# Recognition of a Rhizobiaceae ribonuclease by a nanobody

A site that mixes aromatic and charged side chains poses a double problem: a binder must cover the nonpolar surface while leaving each charge with water or a suitable partner. The target here, a ribonuclease from Rhizobiaceae, presents such a site to a nanobody. All structures and changes in binding described below are predictions, not measurements.

Target sequence: MKTRAMMHLMRLAAVALGLANAPLAAAQESSASEGETGGGRTEYVLAVSWQPGFCETWPDRKECIGQTAERFDATNFSLHGLWPLKKSYCGVEADLKARDRKGDWLELPEVDMGDETAKRLLVAMPGVKSGLDRHQWLRNGTCQTANAEDYFALQLRLLDELNRSAVRALFADAIGKELDEKQIKQAFDQGFGAGAGDRVRMRCQSVNGRDVITGLTIGLSGDLSGKAELADLIQAAGPTEFKCAKGIADAAGRG

Starting nanobody: QVQLQESGGGLVQAGGSLRLSCAASGRSSNTDAMGWFRQAPGKEREFVAAIGWIRGGTNYADSVKGRFTISRDNAKNTVYLQMNSLKPEDTAVYYCAAGRSYWGEFFAGYWGQGTQVTVSS

Folding the sequences together gives this model.
Amino acid sequence: MKTRAMMHLMRLAAVALGLANAPLAAAQESSASEGETGGGRTEYVLAVSWQPGFCETWPDRKECIGQTAERFDATNFSLHGLWPLKKSYCGVEADLKARDRKGDWLELPEVDMGDETAKRLLVAMPGVKSGLDRHQWLRNGTCQTANAEDYFALQLRLLDELNRSAVRALFADAIGKELDEKQIKQAFDQGFGAGAGDRVRMRCQSVNGRDVITGLTIGLSGDLSGKAELADLIQAAGPTEFKCAKGIADAAGRG
Amino acid sequence: QVQLQESGGGLVQAGGSLRLSCAASGRSSNTDAMGWFRQAPGKEREFVAAIGWIRGGTNYADSVKGRFTISRDNAKNTVYLQMNSLKPEDTAVYYCAAGRSYWGEFFAGYWGQGTQVTVSS
Repeated sequence: MKTRAMMHLMRLAAVALGLANAPLAAAQESSASEGETGGGRTEYVLAVSWQPGFCETWPDRKECIGQTAERFDATNFSLHGLWPLKKSYCGVEADLKARDRKGDWLELPEVDMGDETAKRLLVAMPGVKSGLDRHQWLRNGTCQTANAEDYFALQLRLLDELNRSAVRALFADAIGKELDEKQIKQAFDQGFGAGAGDRVRMRCQSVNGRDVITGLTIGLSGDLSGKAELADLIQAAGPTEFKCAKGIADAAGRG
Repeated sequence: QVQLQESGGGLVQAGGSLRLSCAASGRSSNTDAMGWFRQAPGKEREFVAAIGWIRGGTNYADSVKGRFTISRDNAKNTVYLQMNSLKPEDTAVYYCAAGRSYWGEFFAGYWGQGTQVTVSS
């Protein structure tokens, strides 16, 4: 575990980058703009939802109706998608692309995958009830893997690693409470090695004056074959801005 | 089939206000939101605001937060965009759209013809 983190630390030393040139804060104009950055270039993004918060923003989605404290998504991260950067709709017919962009996802062709993968996906990706799997395959999966089975099986494996980590434990222990950038980055570093939290972006939305966490995006790079561990993929990616500084890890509930 | 009719565009001085309206007829089973986009000459169409049709969740582009308010009247099948504190950079053709809002993205399946908003300095 430490060997992977040490390799990325060596890469940090190779990059001299003055990221903060924004005039928004006078302190960011200091001559100390060159920080050490690690990893390579982010190639993929794994997007996971915290469904209780996600469902508070639009509670009438099919996957949000009937959400209870006993469901998988009440205490675990759920899949949203895996996004190859700078690619979309690879080899997809123009009429299918147009239909996908209209948002009529349940009118898209069903995704062809094995029965076991489909069964697991229904639990791990509640958005399947809204056709999210069809959308993600057409827009993103077609650029990622040769077939839908491999695309979703990969996501299920990576999600499983996330849900067995200190990150999931942090969220499950903090239900109903606020989490901040420091706590979340530290949990990623504990679960996936030093610097892992620098590849994470938190998504929040304001609901009735409360900032609720709707999900995370995790920058990845490297070989997405079935042997690559989530920690290795995270460490190979470049750092990103965390975005939302704090938010509530909401509990499951009916809207 | 969803058809959208915008109204309320026009010329206004900087600092002024306008209210856009969009009447919808019909509905698609996968349409759960309505919203507004805008397009300035020579620029790409950009998201402005969206509202959930059933339960009214709202989302706004950062450039208009605090100045623009989206609202709806379900009895009239109409969505409104109240635009306050207008700036010259708000000048654009404003398009009503109907579609789905998911993961912070608005998937617009149906579009109105657009209404011009011009903000003079």

Numbering is sequential along each chain and follows no antibody scheme. At the start, the binder's CDR3 loop sets Tyr102 and Trp103 against target Phe54 and His80, and pairs Glu105 with target Arg139. Each design is made from, and compared with, the best so far, called the incumbent.

Design 1. Asn30Ser and Arg100Leu replace an asparagine touching target Asp104 and an arginine that rests on target Trp105 and hydrogen-bonds to the backbone of Gly103 and Ser130. The pair is predicted to be neutral, and the start remains the incumbent. In a shifted pose, Ser30 hydrogen-bonds to target Asp104 and Leu100 lies against Gly103 and Trp105, perhaps offsetting the lost arginine bonds.

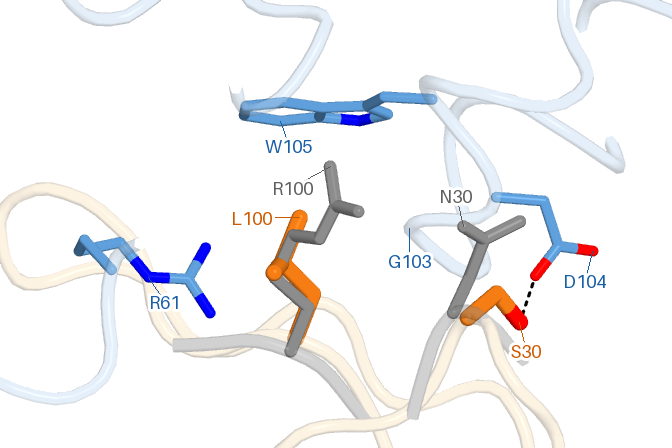
Asn30Ser and Arg100Leu near target Gly103, Asp104 and Trp105, with old side chains gray (overlaid on the new pose), new ones orange and target residues blue. Dashes in these pictures mark polar contacts in a single prediction; a bond that most other predictions lack is treated as absent in the text.

Design 2. Arg100Leu recurs with Phe107Tyr, which alters a CDR3 ring lying against target Arg101, Gly103, Trp105 and His135. The predicted loss is large, and no reliable pose emerges. Since Leu100 is tolerated in design 1, suspicion falls on the added hydroxyl, which may be hard to bury.

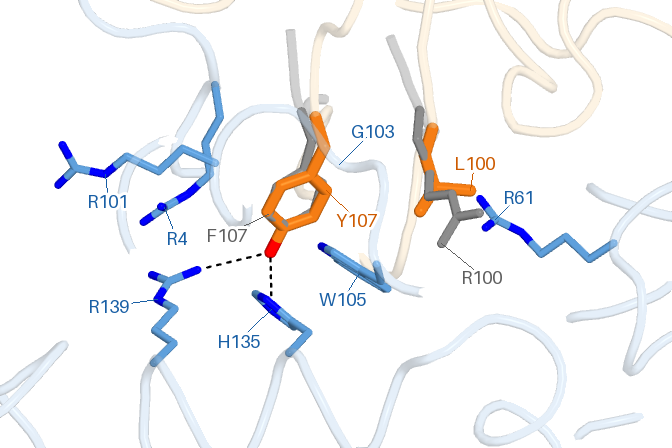
Arg100Leu and Phe107Tyr with target Arg101, Trp105 and His135.

Design 3. Asn30Tyr changes the CDR1 contact with target Asp104, and Ser101Leu changes a CDR3 residue touching target Trp58. The pair is predicted to be beneficial, and both mutations enter the incumbent. The pose shifts, and Tyr30 spans target Lys102, Gly103 and Asp104, hydrogen-bonding to the Lys102 backbone. Leu101 retains Trp58 and a backbone hydrogen bond to target Arg61. Either larger side chain may help by covering more surface.

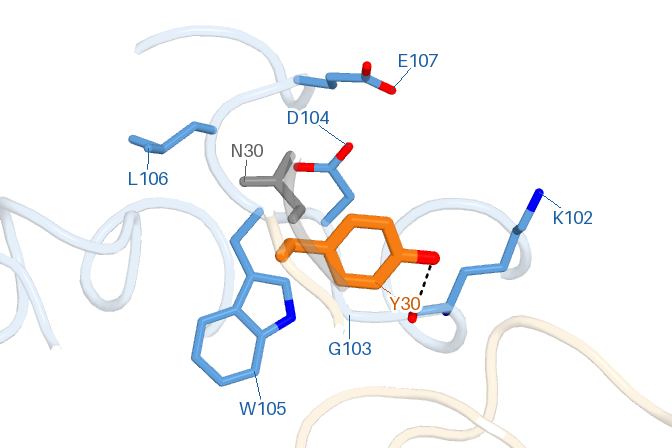
Asn30Tyr beside target Lys102, Gly103 and Asp104.

Design 4. Arg55Lys alters a CDR2 contact with target Thr57 and Pro59. Tyr102Trp replaces a ring that sits among target Phe54, Arg61, His80, Trp105 and Leu132 and hydrogen-bonds to Glu63. The design ranks worse. Lys55 keeps only Pro59, Trp102 bonds to His80 instead of Glu63, and binder Arg100 leaves target Gly103 and Trp105. Lysine's shorter reach may contribute, but the two effects are not separated.

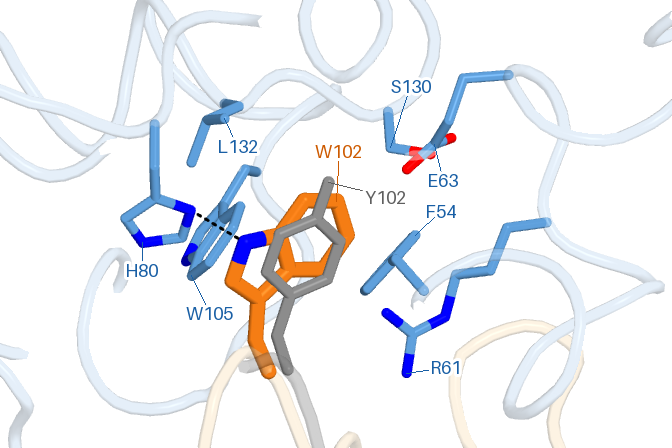
Tyr102Trp among target Phe54, Glu63, His80 and Trp105.

Design 5. Gly52Asp adds a side chain where CDR2 grazes target Trp58, while Arg55Trp replaces the arginine on target Thr57 and Pro59. By the model, this design is far less likely to bind. With no dependable pose, crowding by either residue is only a conjecture.

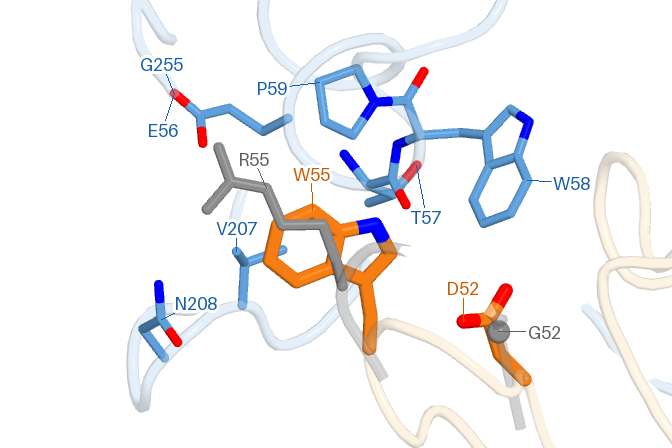
Gly52Asp and Arg55Trp with target Thr57, Trp58 and Pro59.

Design 6. Tyr30His shrinks the ring along target Lys102 to Asp104, and Leu101Trp enlarges the residue on target Trp58. Together they are predicted to weaken binding. The pose moves, His30 touches only Asp104, and Trp101 finds no new partner. Reduced coverage and the lost hydrogen bond at position 30 are plausible causes.

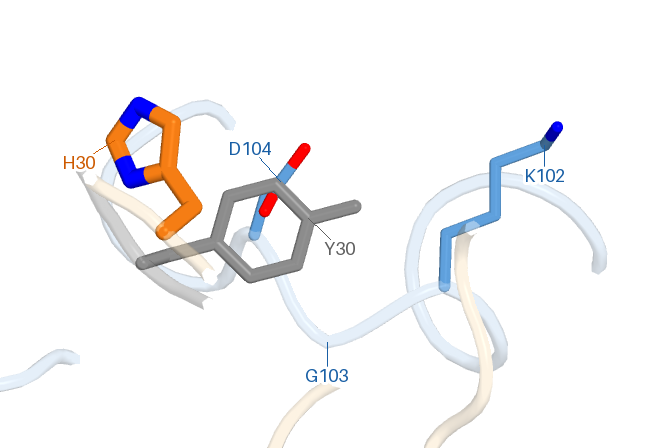
Tyr30His beside target Lys102, Gly103 and Asp104.

Design 7. Leu101Phe varies the contact with target Trp58, and Tyr102Val removes the ring beside target Phe54 and His80. The result is a predicted loss. In an altered pose, Phe101 adds target Leu19, but Val102 reaches only target Trp105. Valine is probably too short to fill this pocket.

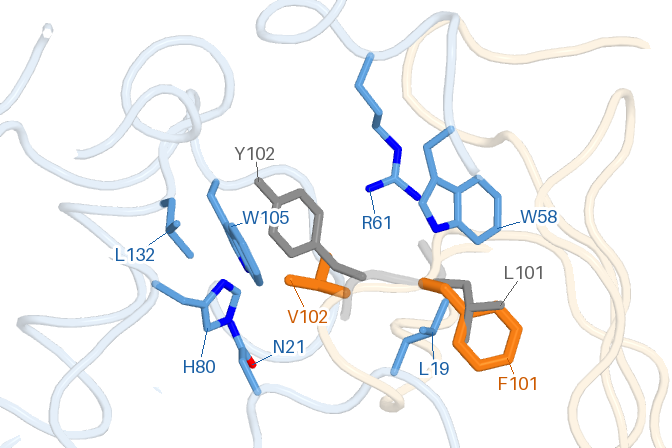
Leu101Phe and Tyr102Val with target Leu19, Trp58, His80 and Trp105.

Design 8. Gly52Glu and Leu101Val both change neighbours of target Trp58, of which only the leucine makes substantial contact. The design ranks far worse and cannot be placed with confidence. A charge at position 52 or branching next to the backbone at 101 could be responsible.

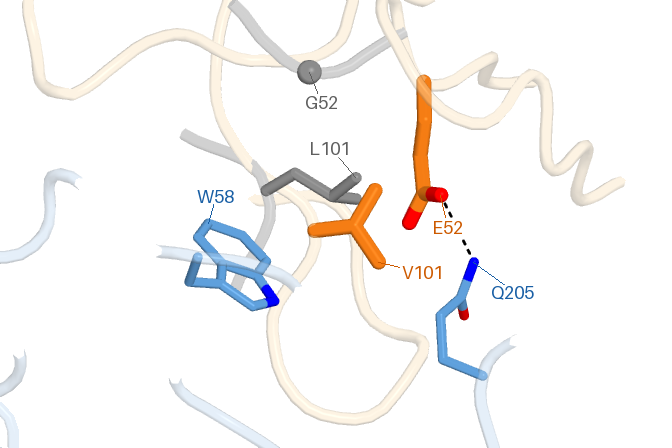
Gly52Glu and Leu101Val with target Trp58 and Gln205.

Design 9. Gly57Ile builds out a CDR2 residue that just brushes target Gln205, while Tyr102Trp again replaces the tyrosine bonded to target Glu63. This is a predicted gain, and both mutations are carried forward. Ile57 packs against target Thr57 and Gln205, and Trp102 hydrogen-bonds to target His80. Because Trp102 also appears in the lower-ranked design 4, the new isoleucine packing is an attractive explanation, though it is not isolated.

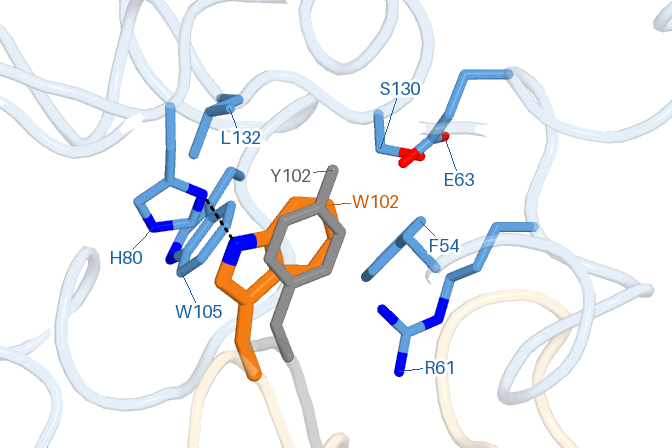
Tyr102Trp among target Phe54, His80, Ser130 and Leu132.

Design 10. Tyr30Asp replaces the ring on target Gly103 and Asp104, and Gly52Arg replaces the glycine near target Trp58. The pair is predicted to be strongly deleterious, with no trustworthy pose. Asp30 may repel Asp104. Large losses now accompany both charges at position 52, suggesting a lack of room, although a second mutation is always present.

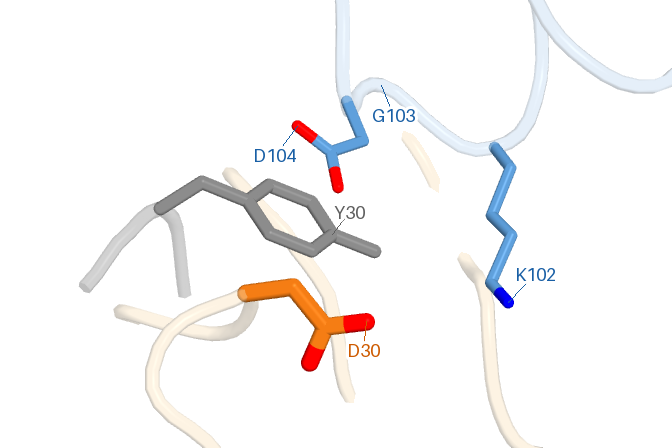
Tyr30Asp with target Lys102, Gly103 and Asp104.

Design 11. Tyr30Ala trims the same ring, and Arg55Gly removes a side chain that now forms a salt bridge with target Glu56 besides touching Thr57 and Pro59. A large predicted loss follows. The binder shifts, Ala30 retains only target Asp104, and Gly55 has no lasting contact. Stripping anchors from both CDR1 and CDR2 probably explains the result.

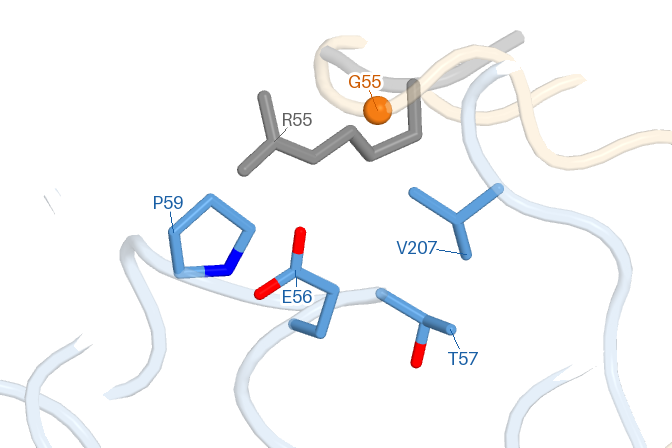
Arg55Gly with target Glu56, Thr57 and Pro59.

Design 12. Ile57Leu reshapes the contact with target Thr57 and Gln205, and Ala108Thr alters a CDR3 residue skirting target Arg101 and Lys102. The design ranks far worse. The pose changes and Leu57 loses Gln205, while Thr108 stays peripheral. Shape at position 57 may matter, but the contacts do not explain so large a loss.

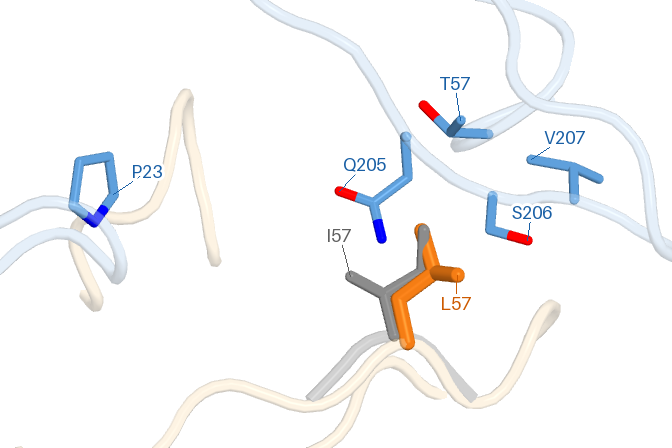
Ile57Leu with target Thr57 and Gln205.

Design 13. Arg100Tyr removes a positive charge now close to target Arg61, and Leu101Thr replaces the leucine on target Trp58. Binding is predicted to weaken greatly, and the pose is uncertain. Any relief of repulsion seems outweighed. Threonine branches next to the backbone, like the valine of design 8, and may distort the loop.

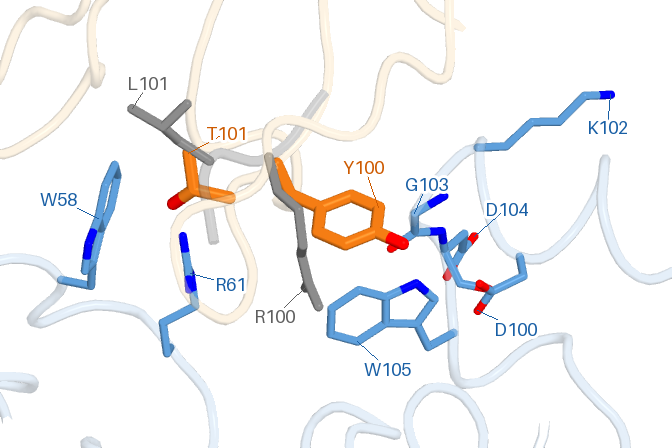
Arg100Tyr and Leu101Thr, overlaid on the earlier pose, with target Trp58, Arg61 and Trp105.

Design 14. Arg100Ser removes the same charge, while Ala108Tyr adds bulk near target Arg101 and Lys102. The model finds binding much less likely and gives no reliable placement. The arginine may support the loop, or the tyrosine may not fit.

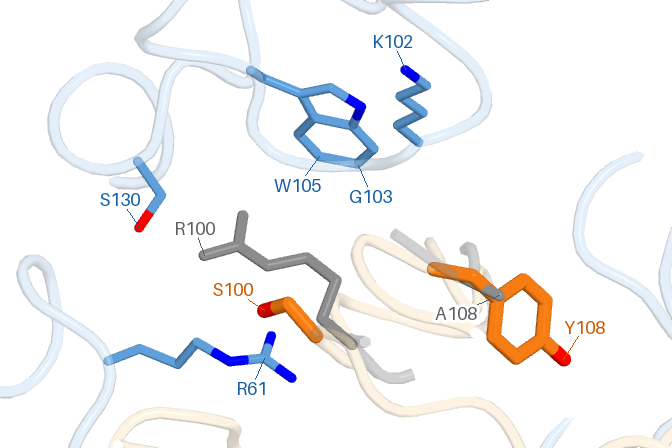
Arg100Ser and Ala108Tyr, overlaid on the earlier pose, with target Arg61, Lys102 and Ser130.

Design 15. Tyr30Trp changes the ring bonded to the backbone of target Lys102, and Trp102Met replaces the indole bonded to target His80. The pair is predicted to strengthen binding and is retained. Trp30 covers target Lys102 to Asp104 and hydrogen-bonds to Asp104, while Met102 contacts target Phe54, His80 and Trp105. Binder Arg100 regains target Trp105 and Ser130 and no longer sits close to Arg61's charge. Flexible methionine may allow this rearrangement, though either mutation could supply the gain.

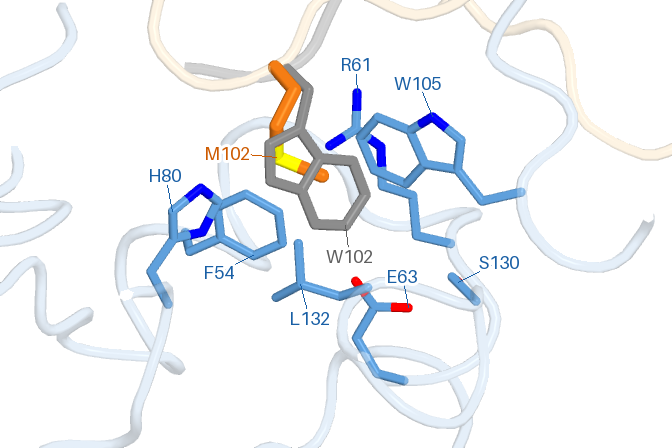
Trp102Met among target Phe54, His80 and Trp105.

Design 15 is the best overall and ranks far above the start, with a confidently predicted interface. Its net mutations are Asn30Trp, Gly57Ile, Ser101Leu and Tyr102Met.

Final nanobody: QVQLQESGGGLVQAGGSLRLSCAASGRSSWTDAMGWFRQAPGKEREFVAAIGWIRGITNYADSVKGRFTISRDNAKNTVYLQMNSLKPEDTAVYYCAAGRLMWGEFFAGYWGQGTQVTVSS

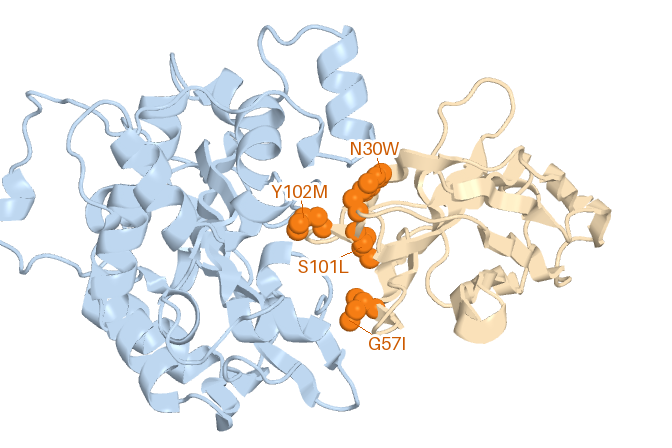
The final complex, with the target pale blue, the binder pale orange and side chains that differ from the start as orange spheres.

The predictions favor a nonpolar CDR3 core: Leu101 on target Trp58, methionine or an aromatic ring at 102 against target Phe54 and His80, and Phe107 against target Trp105 and His135. Binder Trp103, packed against target His80, Trp83 and Arg203, and the salt bridge from Glu105 to target Arg139 also carry the modelled interface, though neither is varied. Around this core, the model prefers a large, hydrogen-bonding aromatic residue at binder position 30, isoleucine at 57, and the original arginines at 55 and, less strictly, 100. It disfavors designs with charged residues at 52, valine or threonine at 101, valine at 102, tyrosine at 107 or added bulk at 108. Because the mutations all come in pairs, each of these preferences remains an inference.